Substitutions in a minibinder against an archaeal Roadblock/LAMTOR2 protein

The target was an archaeal Roadblock/LAMTOR2 domain-containing protein.

Target sequence: MGEHMGREFLAILESMRELDEIREICKRFFLSREYRIIGESSDLIVFKGGDLLWTLLGTYRWYKIMKTLAISLQRSGNIVKIKLNYDISYLALIFPLIKTIRKEIEELAKNLDAKILKLKGLGIRQ

Starting binder: MKELIEKIYNISKENRKVRAYYLENSEEYSEGLTEEEYEEIYQHNKGFIAFADELIEALEKILAAL

Co-folded model of the target and the binder:
Amino acid sequence: MGEHMGREFLAILESMRELDEIREICKRFFLSREYRIIGESSDLIVFKGGDLLWTLLGTYRWYKIMKTLAISLQRSGNIVKIKLNYDISYLALIFPLIKTIRKEIEELAKNLDAKILKLKGLGIRQ
Amino acid sequence: MKELIEKIYNISKENRKVRAYYLENSEEYSEGLTEEEYEEIYQHNKGFIAFADELIEALEKILAAL
């Protein structure tokens, strides 16, 4: 029977900063955290993070855990809605996972002067 | 060859040690988890430690032969 293949964590932020500024802050923030950009458009940035060997060996080190992060940006008036969707390797079942992701999102929100509207974690992507 | 095996060995020992710590102290880190999520993580850690013990033992034999 099929197993769950990955863990999803979703965050929704809102910021009054300009969209281009938000995009550059997001890029700088995640590039400094061992992520690399694997795709980008005007309203979407896709990052890949982590190391396959460390992940296969069961690392607890957040920056070494294989993950994909998609950030979508949508302007609505003078507010930009920022949706973060983490897809984290199923091999990264660790007790501090949710706390670690929440801390990263809180740090990003500070850099964006953003309000955190929603945090939904440890879901199974269907 | 030896350098890669040593890297895998050292990473495996670190991860085994960390997972054992969290397994022994799991209730301190259970806040915000459903009972099902907690049990899933707990069993995953147990399984990984068993896997790591077998891998570490095998790597020690390989390293001793090099």

Every structure here came from a model, and every effect on binding was predicted from those structures rather than measured.

Let's begin with N15T and H44I. The binder's Asn15, in its first helix, hydrogen-bonded to the backbone of target Leu57 and lay against Gly58 and Thr59. Its His44, in the second helix, touched target Leu91 and Leu93. Relative to the starting design, our baseline, predicted affinity was lowered. The mutant could not be placed reliably on the target. Both new residues branch close to the backbone and may have fitted poorly, but their effects could not be separated.

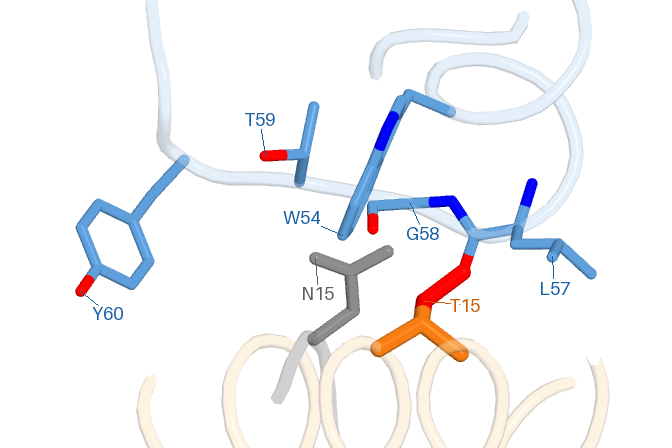
N15T near target Leu57, Gly58 and Thr59, with the old side chain gray, the new one orange and target residues blue, as in all close-ups. Each close-up shows one of several predicted models, with close polar atoms joined by dashes; some don't hold up in repeat predictions, and the text doesn't count them.

Next came Y29H, at the end of the first helix, where the binder's tyrosine rested on target Phe95. This variant was predicted to bind better and became the baseline. His29 only grazed Phe95, so the contacts did not explain the gain.

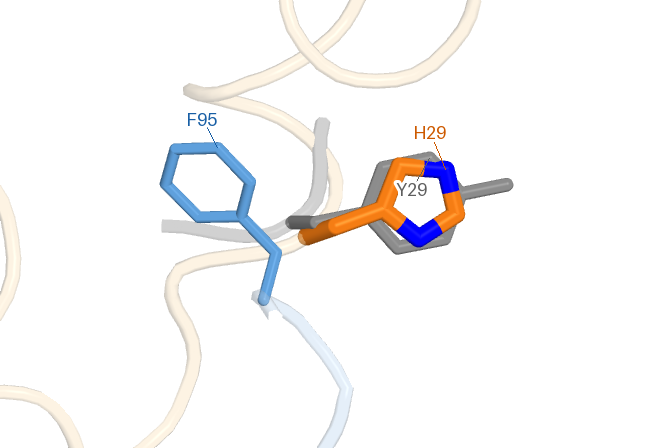
Y29H beside target Phe95.

Y22H, S26A and I41L came together. In the binder, Tyr22 touched target Tyr60, Phe95 and Pro96, Ser26 touched Phe95, and Ile41 lay against Leu93, Ile94 and Phe95. The substitutions reduced predicted affinity, and no dependable complex emerged. Reshaping so much of the surface around Phe95 may have spoiled its fit.

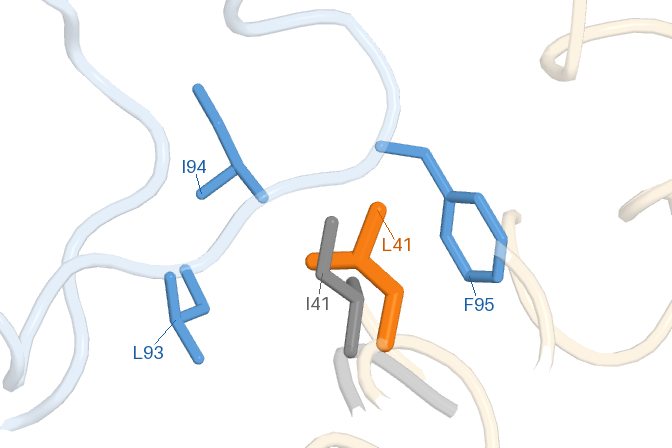
I41L with target Leu93, Ile94 and Phe95.

Now consider N15S, V18I and S26A. The binder's Asn15 bonded to the target's Leu57 backbone, Val18 leaned on target Tyr60, and Ser26 on Phe95. Predicted affinity was raised, and all three were carried forward. Ser15 hydrogen-bonded to the backbone of Leu57, Gly58 and Thr59, while Ile18 and Ala26 kept their predecessors' partners. Binder Arg19 also gained a bond to the target's Leu93 backbone, though binder Glu40 lost contact with target Ile124. A small hydroxyl side chain plausibly nestled closer to the target loop, but the credit belonged to the set.

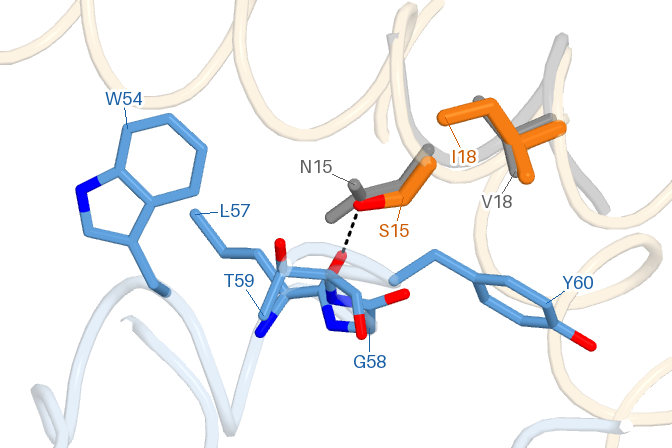
N15S and V18I along target Leu57, Gly58, Thr59 and Tyr60.

Y22E replaced the binder ring that lay against target Tyr60, Phe95 and Pro96. The variant was predicted to bind far worse, with no trustworthy placement. In this background, trading an aromatic ring for a charge beside nonpolar residues was apparently too costly.

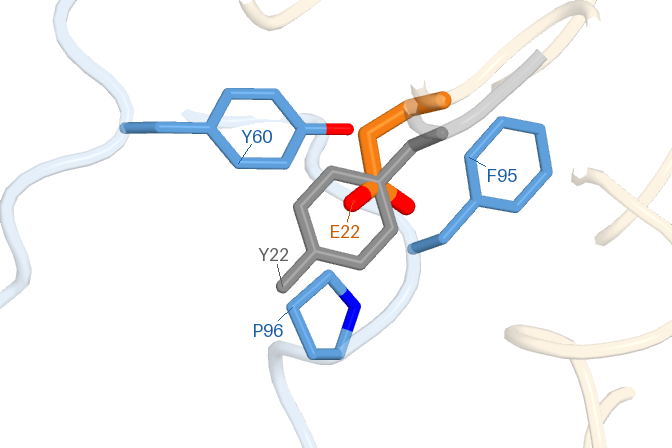
Y22E with target Tyr60, Phe95 and Pro96.

The same Y22E was then paired with E37D, in the second helix, where the binder's glutamate formed a salt bridge with target Arg7. These substitutions greatly reduced predicted affinity. The binding position was again uncertain, so shortening the acid evidently did not make up for the change at 22.

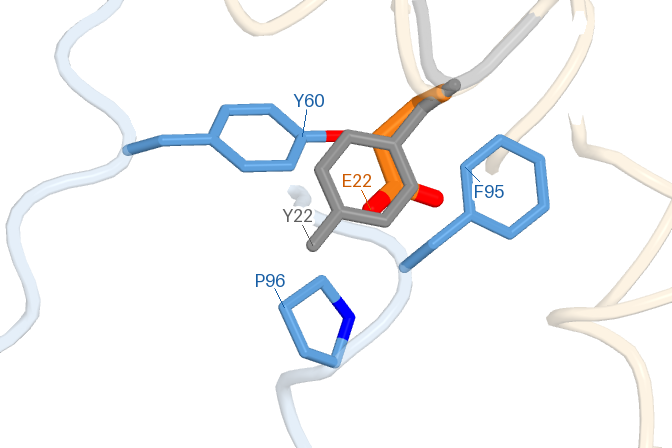
Y22E laid onto the earlier design's pose, near target Tyr60, Phe95 and Pro96.

Consider E37D with E40Y. Both binder glutamates formed salt bridges with target Arg7, and Glu40 also touched Leu93. Predicted affinity rose, and this became the baseline. Asp37 kept its salt bridge and also lay against Arg7. Tyr40 rested on target Tyr90 and Leu93 and hydrogen-bonded to the Tyr90 backbone, and binder Glu31 gained a salt bridge with target Arg102. In exchange, the binder's Arg19 and His44 lost their holds on Leu93, and His44 its bond to the Leu91 backbone. Perhaps one acid sufficed for Arg7, freeing position 40 to cover nonpolar surface.

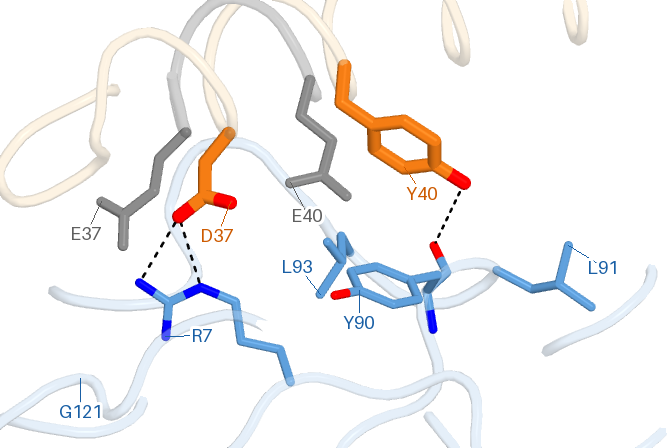
E40Y and E37D with target Arg7, Tyr90, Leu91 and Leu93.

F48Y added a hydroxyl to a second-helix ring that sat against target Leu57 and Gly58. The variant was predicted to bind worse. Tyr48 kept those contacts and even hydrogen-bonded to the Leu57 backbone. Burying a hydroxyl means stripping away its water, and the new bond may not have repaid that cost.

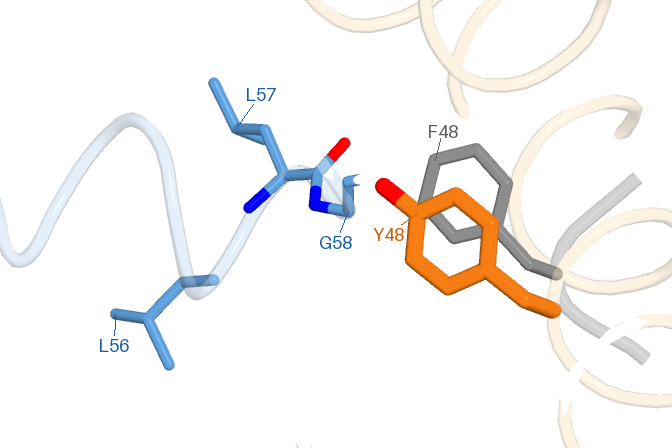
F48Y with target Leu56, Leu57 and Gly58.

The next mutant combined Y22E, E35K and L55F. The binder's Tyr22 still touched target Tyr60, Phe95 and Pro96, while in the second helix Glu35 had no lasting partner and Leu55 just brushed target Leu57. The substitutions reduced predicted affinity. This time Glu22 had a defined place against Tyr60 and Phe95, though not Pro96, and binder Leu23 joined in on Phe95. Lys35 and Phe55 added no contacts, leaving the cause unclear.

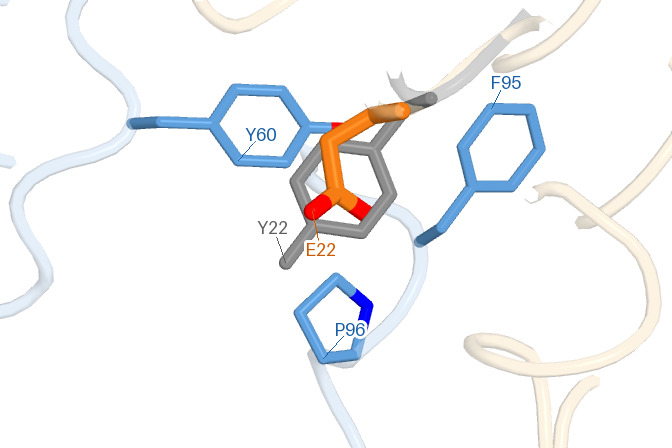
Y22E among target Tyr60, Phe95 and Pro96.

Now take Y22E and L55F alone, replacing that same tyrosine and the leucine at the fringe of target Leu57. Predicted affinity was lowered. The new contacts matched those of the previous mutant, so the loss did not require Lys35.

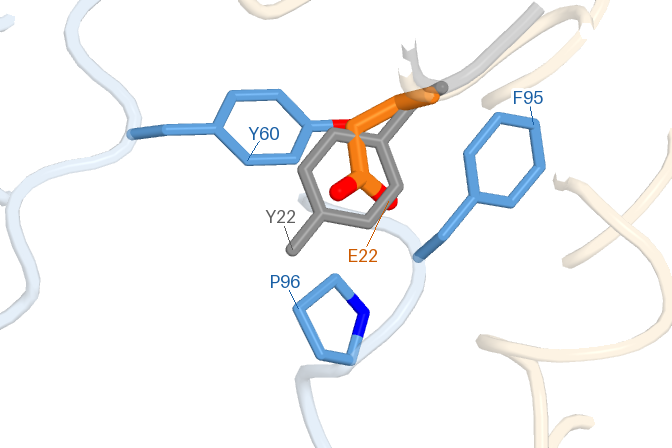
Y22E near target Tyr60, Phe95 and Pro96.

I11V and L33V shortened two nonpolar binder residues. Ile11, in the first helix, lay on target Trp54 and Leu57, and Leu33, in the connecting loop, on Phe95. This variant was predicted to bind far worse. Val11 kept its partners, but Val33 left Phe95 and only skimmed target Ile98, and binder Glu31 lost its salt bridge with Arg102. Looser packing at either site could have been responsible.

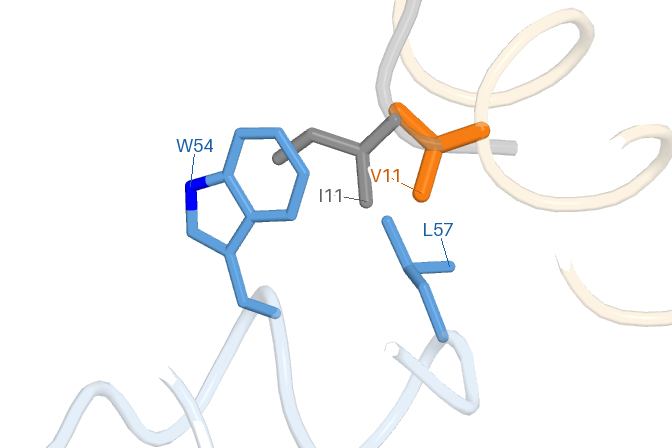
I11V with target Trp54 and Leu57.

E31F and I41W replaced the loop glutamate paired with target Arg102 and the isoleucine against target Leu93, Ile94 and Phe95. The substitutions sharply reduced predicted affinity, and the model found no convincing arrangement. Tryptophan may have been too bulky there, though the removal of the acid could also have mattered.

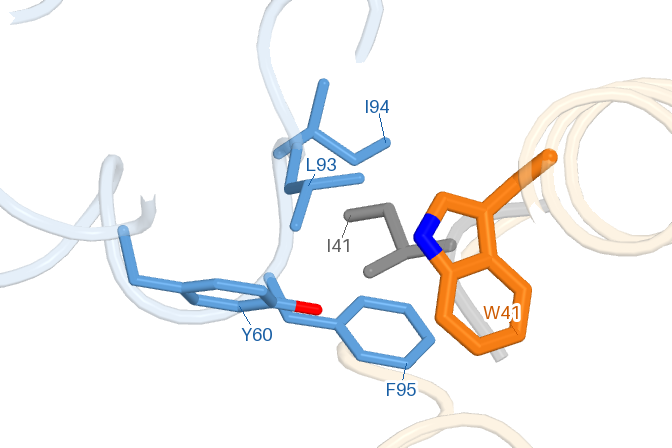
I41W with target Tyr60, Leu93, Ile94 and Phe95.

Consider Y22E with only E35K, changing the ring on target Tyr60, Phe95 and Pro96 and a glutamate without a regular partner. Predicted affinity stayed about the same, and the baseline stood. The binder's Glu22 touched Tyr60 and Phe95, Leu23 reached Phe95, and Arg19 gained bonds to the backbone of target Thr59 and Leu93, while Asn45 lost its bond to Tyr60. These gains may have offset the losses. Since the same pair had fared worse with L55F, Phe55 looked like a liability, though its slight contact did not show why.

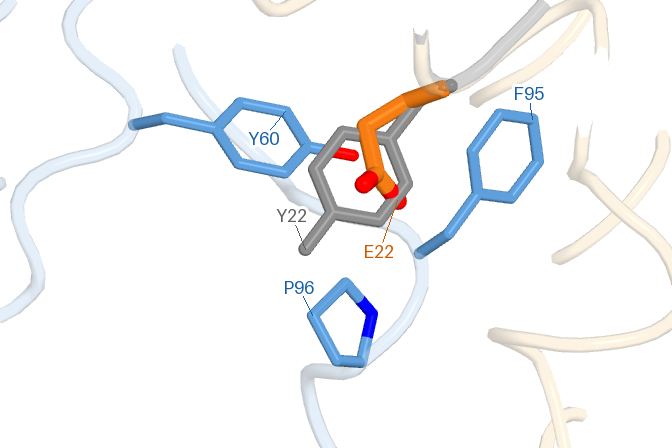
Y22E beside target Tyr60, Phe95 and Pro96.

E14S changed a first-helix glutamate that formed a salt bridge with target Arg61. The variant was predicted to bind far worse and had no reliable position on the target. Serine is short and uncharged, and because this substitution came alone, it suggested that the charge pair was an important anchor.

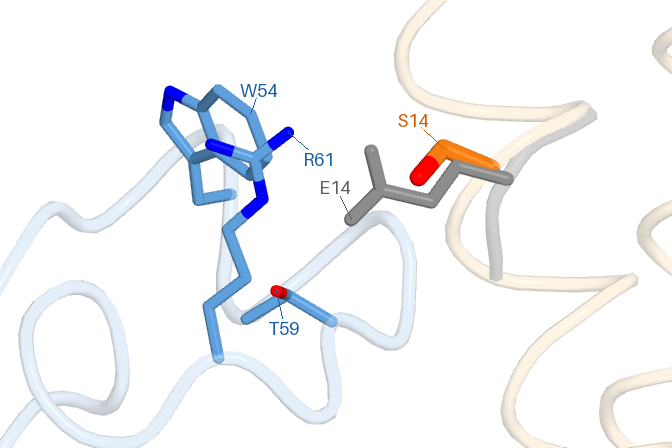
E14S laid onto the earlier design's pose, near target Trp54, Thr59 and Arg61.

A26T and I41Y enlarged two binder residues touching target Phe95, with Ile41 also meeting Leu93 and Ile94. The substitutions greatly reduced predicted affinity, and the complex could not be modelled with confidence. Either might have crowded Phe95.

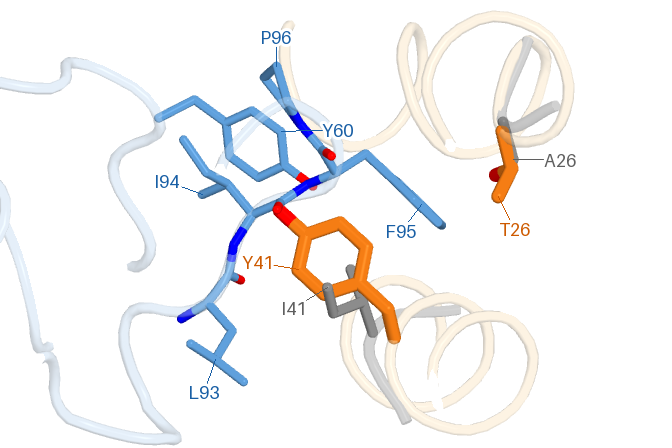
I41Y and A26T laid onto the earlier design's pose, near target Tyr60, Leu93, Ile94 and Phe95.

Now consider I18K with I41Y, replacing the isoleucines against target Tyr60 and against Leu93 through Phe95. Predicted affinity fell steeply, again without a credible placement. Lysine brought a charge to a nonpolar contact. Meanwhile, leucine, tryptophan and tyrosine at 41 had all accompanied losses, hinting that isoleucine's shape mattered, though none was tested alone.

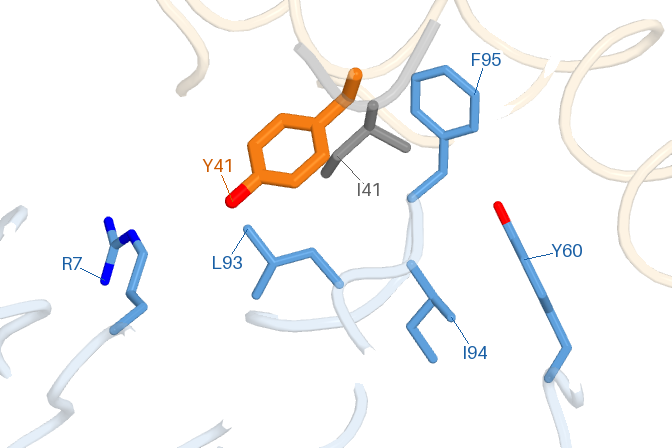
I41Y laid onto the earlier design's pose, near target Tyr60, Leu93, Ile94 and Phe95.

S12T, R19Y and A26G all fell in the first helix. Ser12 grazed target Leu57, Arg19 bonded to the Gly58 backbone and lay against Gly58 and Tyr60, and Ala26 touched Phe95. This variant was predicted to bind far worse. Thr12 remained marginal, Tyr19 lay along Gly58 through Tyr60 and bonded to the Thr59 backbone instead, and Gly26 scarcely reached Phe95. Binder Ile8 lost target Leu53, and Ser15 lost its Leu57 bond and its packing against Gly58. The new ring may have displaced the helix, and glycine may have weakened it.

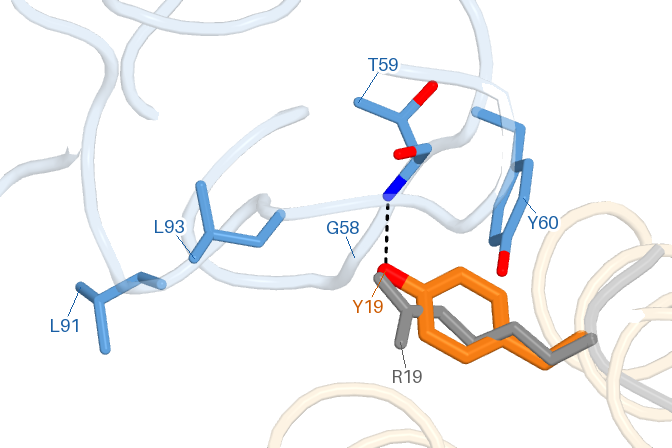
R19Y with target Gly58, Thr59 and Tyr60.

Y22E was next joined by N45S. Both original binder residues met target Tyr60, with Tyr22 also touching Phe95 and Pro96, and Asn45 hydrogen-bonding from the second helix. The substitutions enhanced predicted affinity and were carried forward. Glu22 lay against Tyr60 and Phe95, while Ser45 made no persistent contact. Binder Leu23 reached Phe95, and Arg19 and His44 regained bonds to the backbone of target Leu93 and Leu91, respectively. Arg19 no longer lay against Gly58, and Glu31 lost Arg102. Smaller side chains may have let the binder settle differently. Notably, Glu22 found a defined place only in designs carrying Tyr40, always with other substitutions, so its effect seemed to depend on context.

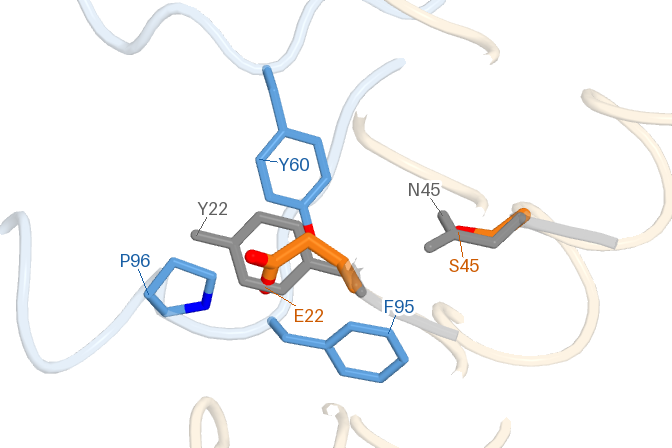
Y22E and N45S with target Tyr60, Phe95 and Pro96.

Consider H29Y and E31K. The binder's His29 lightly touched target Phe95 and Pro96, and Glu31 brushed Ile98. Predicted affinity dropped sharply, with no well-defined complex. Restoring tyrosine undid an earlier gain, and lysine may have been repelled by target Arg102, but neither could be singled out.

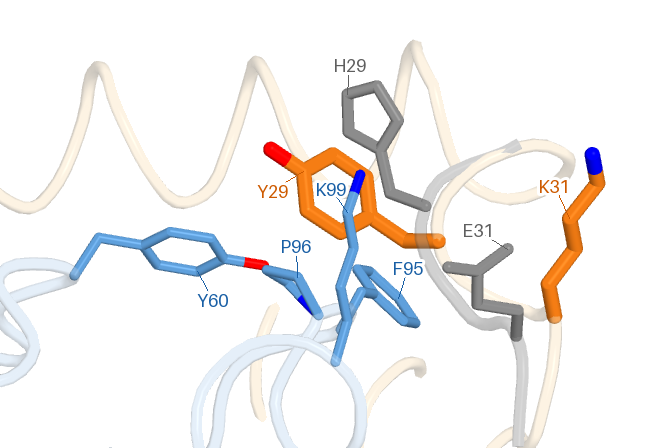
H29Y and E31K laid onto the earlier design's pose, near target Phe95, Pro96 and Lys99.

The best design therefore carried N15S, V18I, Y22E, S26A, Y29H, E37D, E40Y and N45S. It had a confidently modelled interface and was predicted to bind far better than the start.

Final binder: MKELIEKIYNISKESRKIRAYELENAEEHSEGLTEEDYEYIYQHSKGFIAFADELIEALEKILAAL

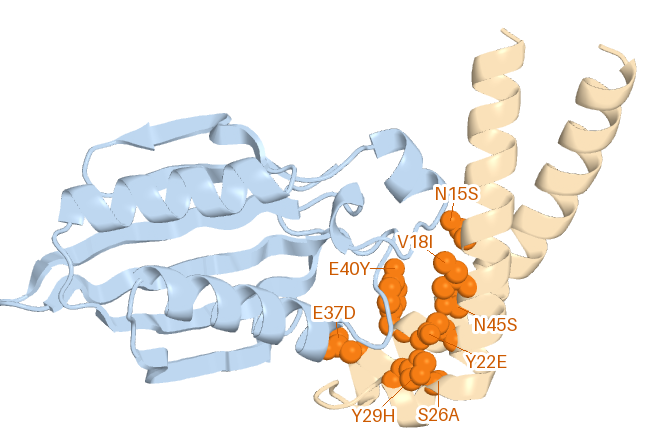
The whole final complex, with the target pale blue, the binder pale orange and side chains that differ from the start as orange spheres.

So what did this target want? The predictions favored a close, largely nonpolar fit around its Phe95, supplied by the binder's Leu23, Ala26, Leu33, Tyr38, Ile41 and Tyr42, with histidine preferred to tyrosine at 29. On the target's Leu53, Trp54 and Leu57 patch, they retained the binder's Ile8, Ile11 and Phe48, while Ile18 covered target Tyr60.

They also favored hydrogen bonds to the target's loop backbones, from a small serine at binder position 15, arginine at 19, tyrosine at 40 and histidine at 44. Acids at 14 and 37 met target Arg61 and Arg7. Glutamate at 22 was favored only alongside Ser45, in the background containing Tyr40.

The clearest things to avoid were losing the acid at 14, adding a hydroxyl at 48, and introducing Glu22 without supporting changes. With less certainty, because the substitutions came in groups, the predictions argued against replacing Ile41, enlarging Leu55, shortening Ile11 or Leu33, giving up Arg19 or Glu31, placing lysine at 18, and putting threonine or glycine at 26.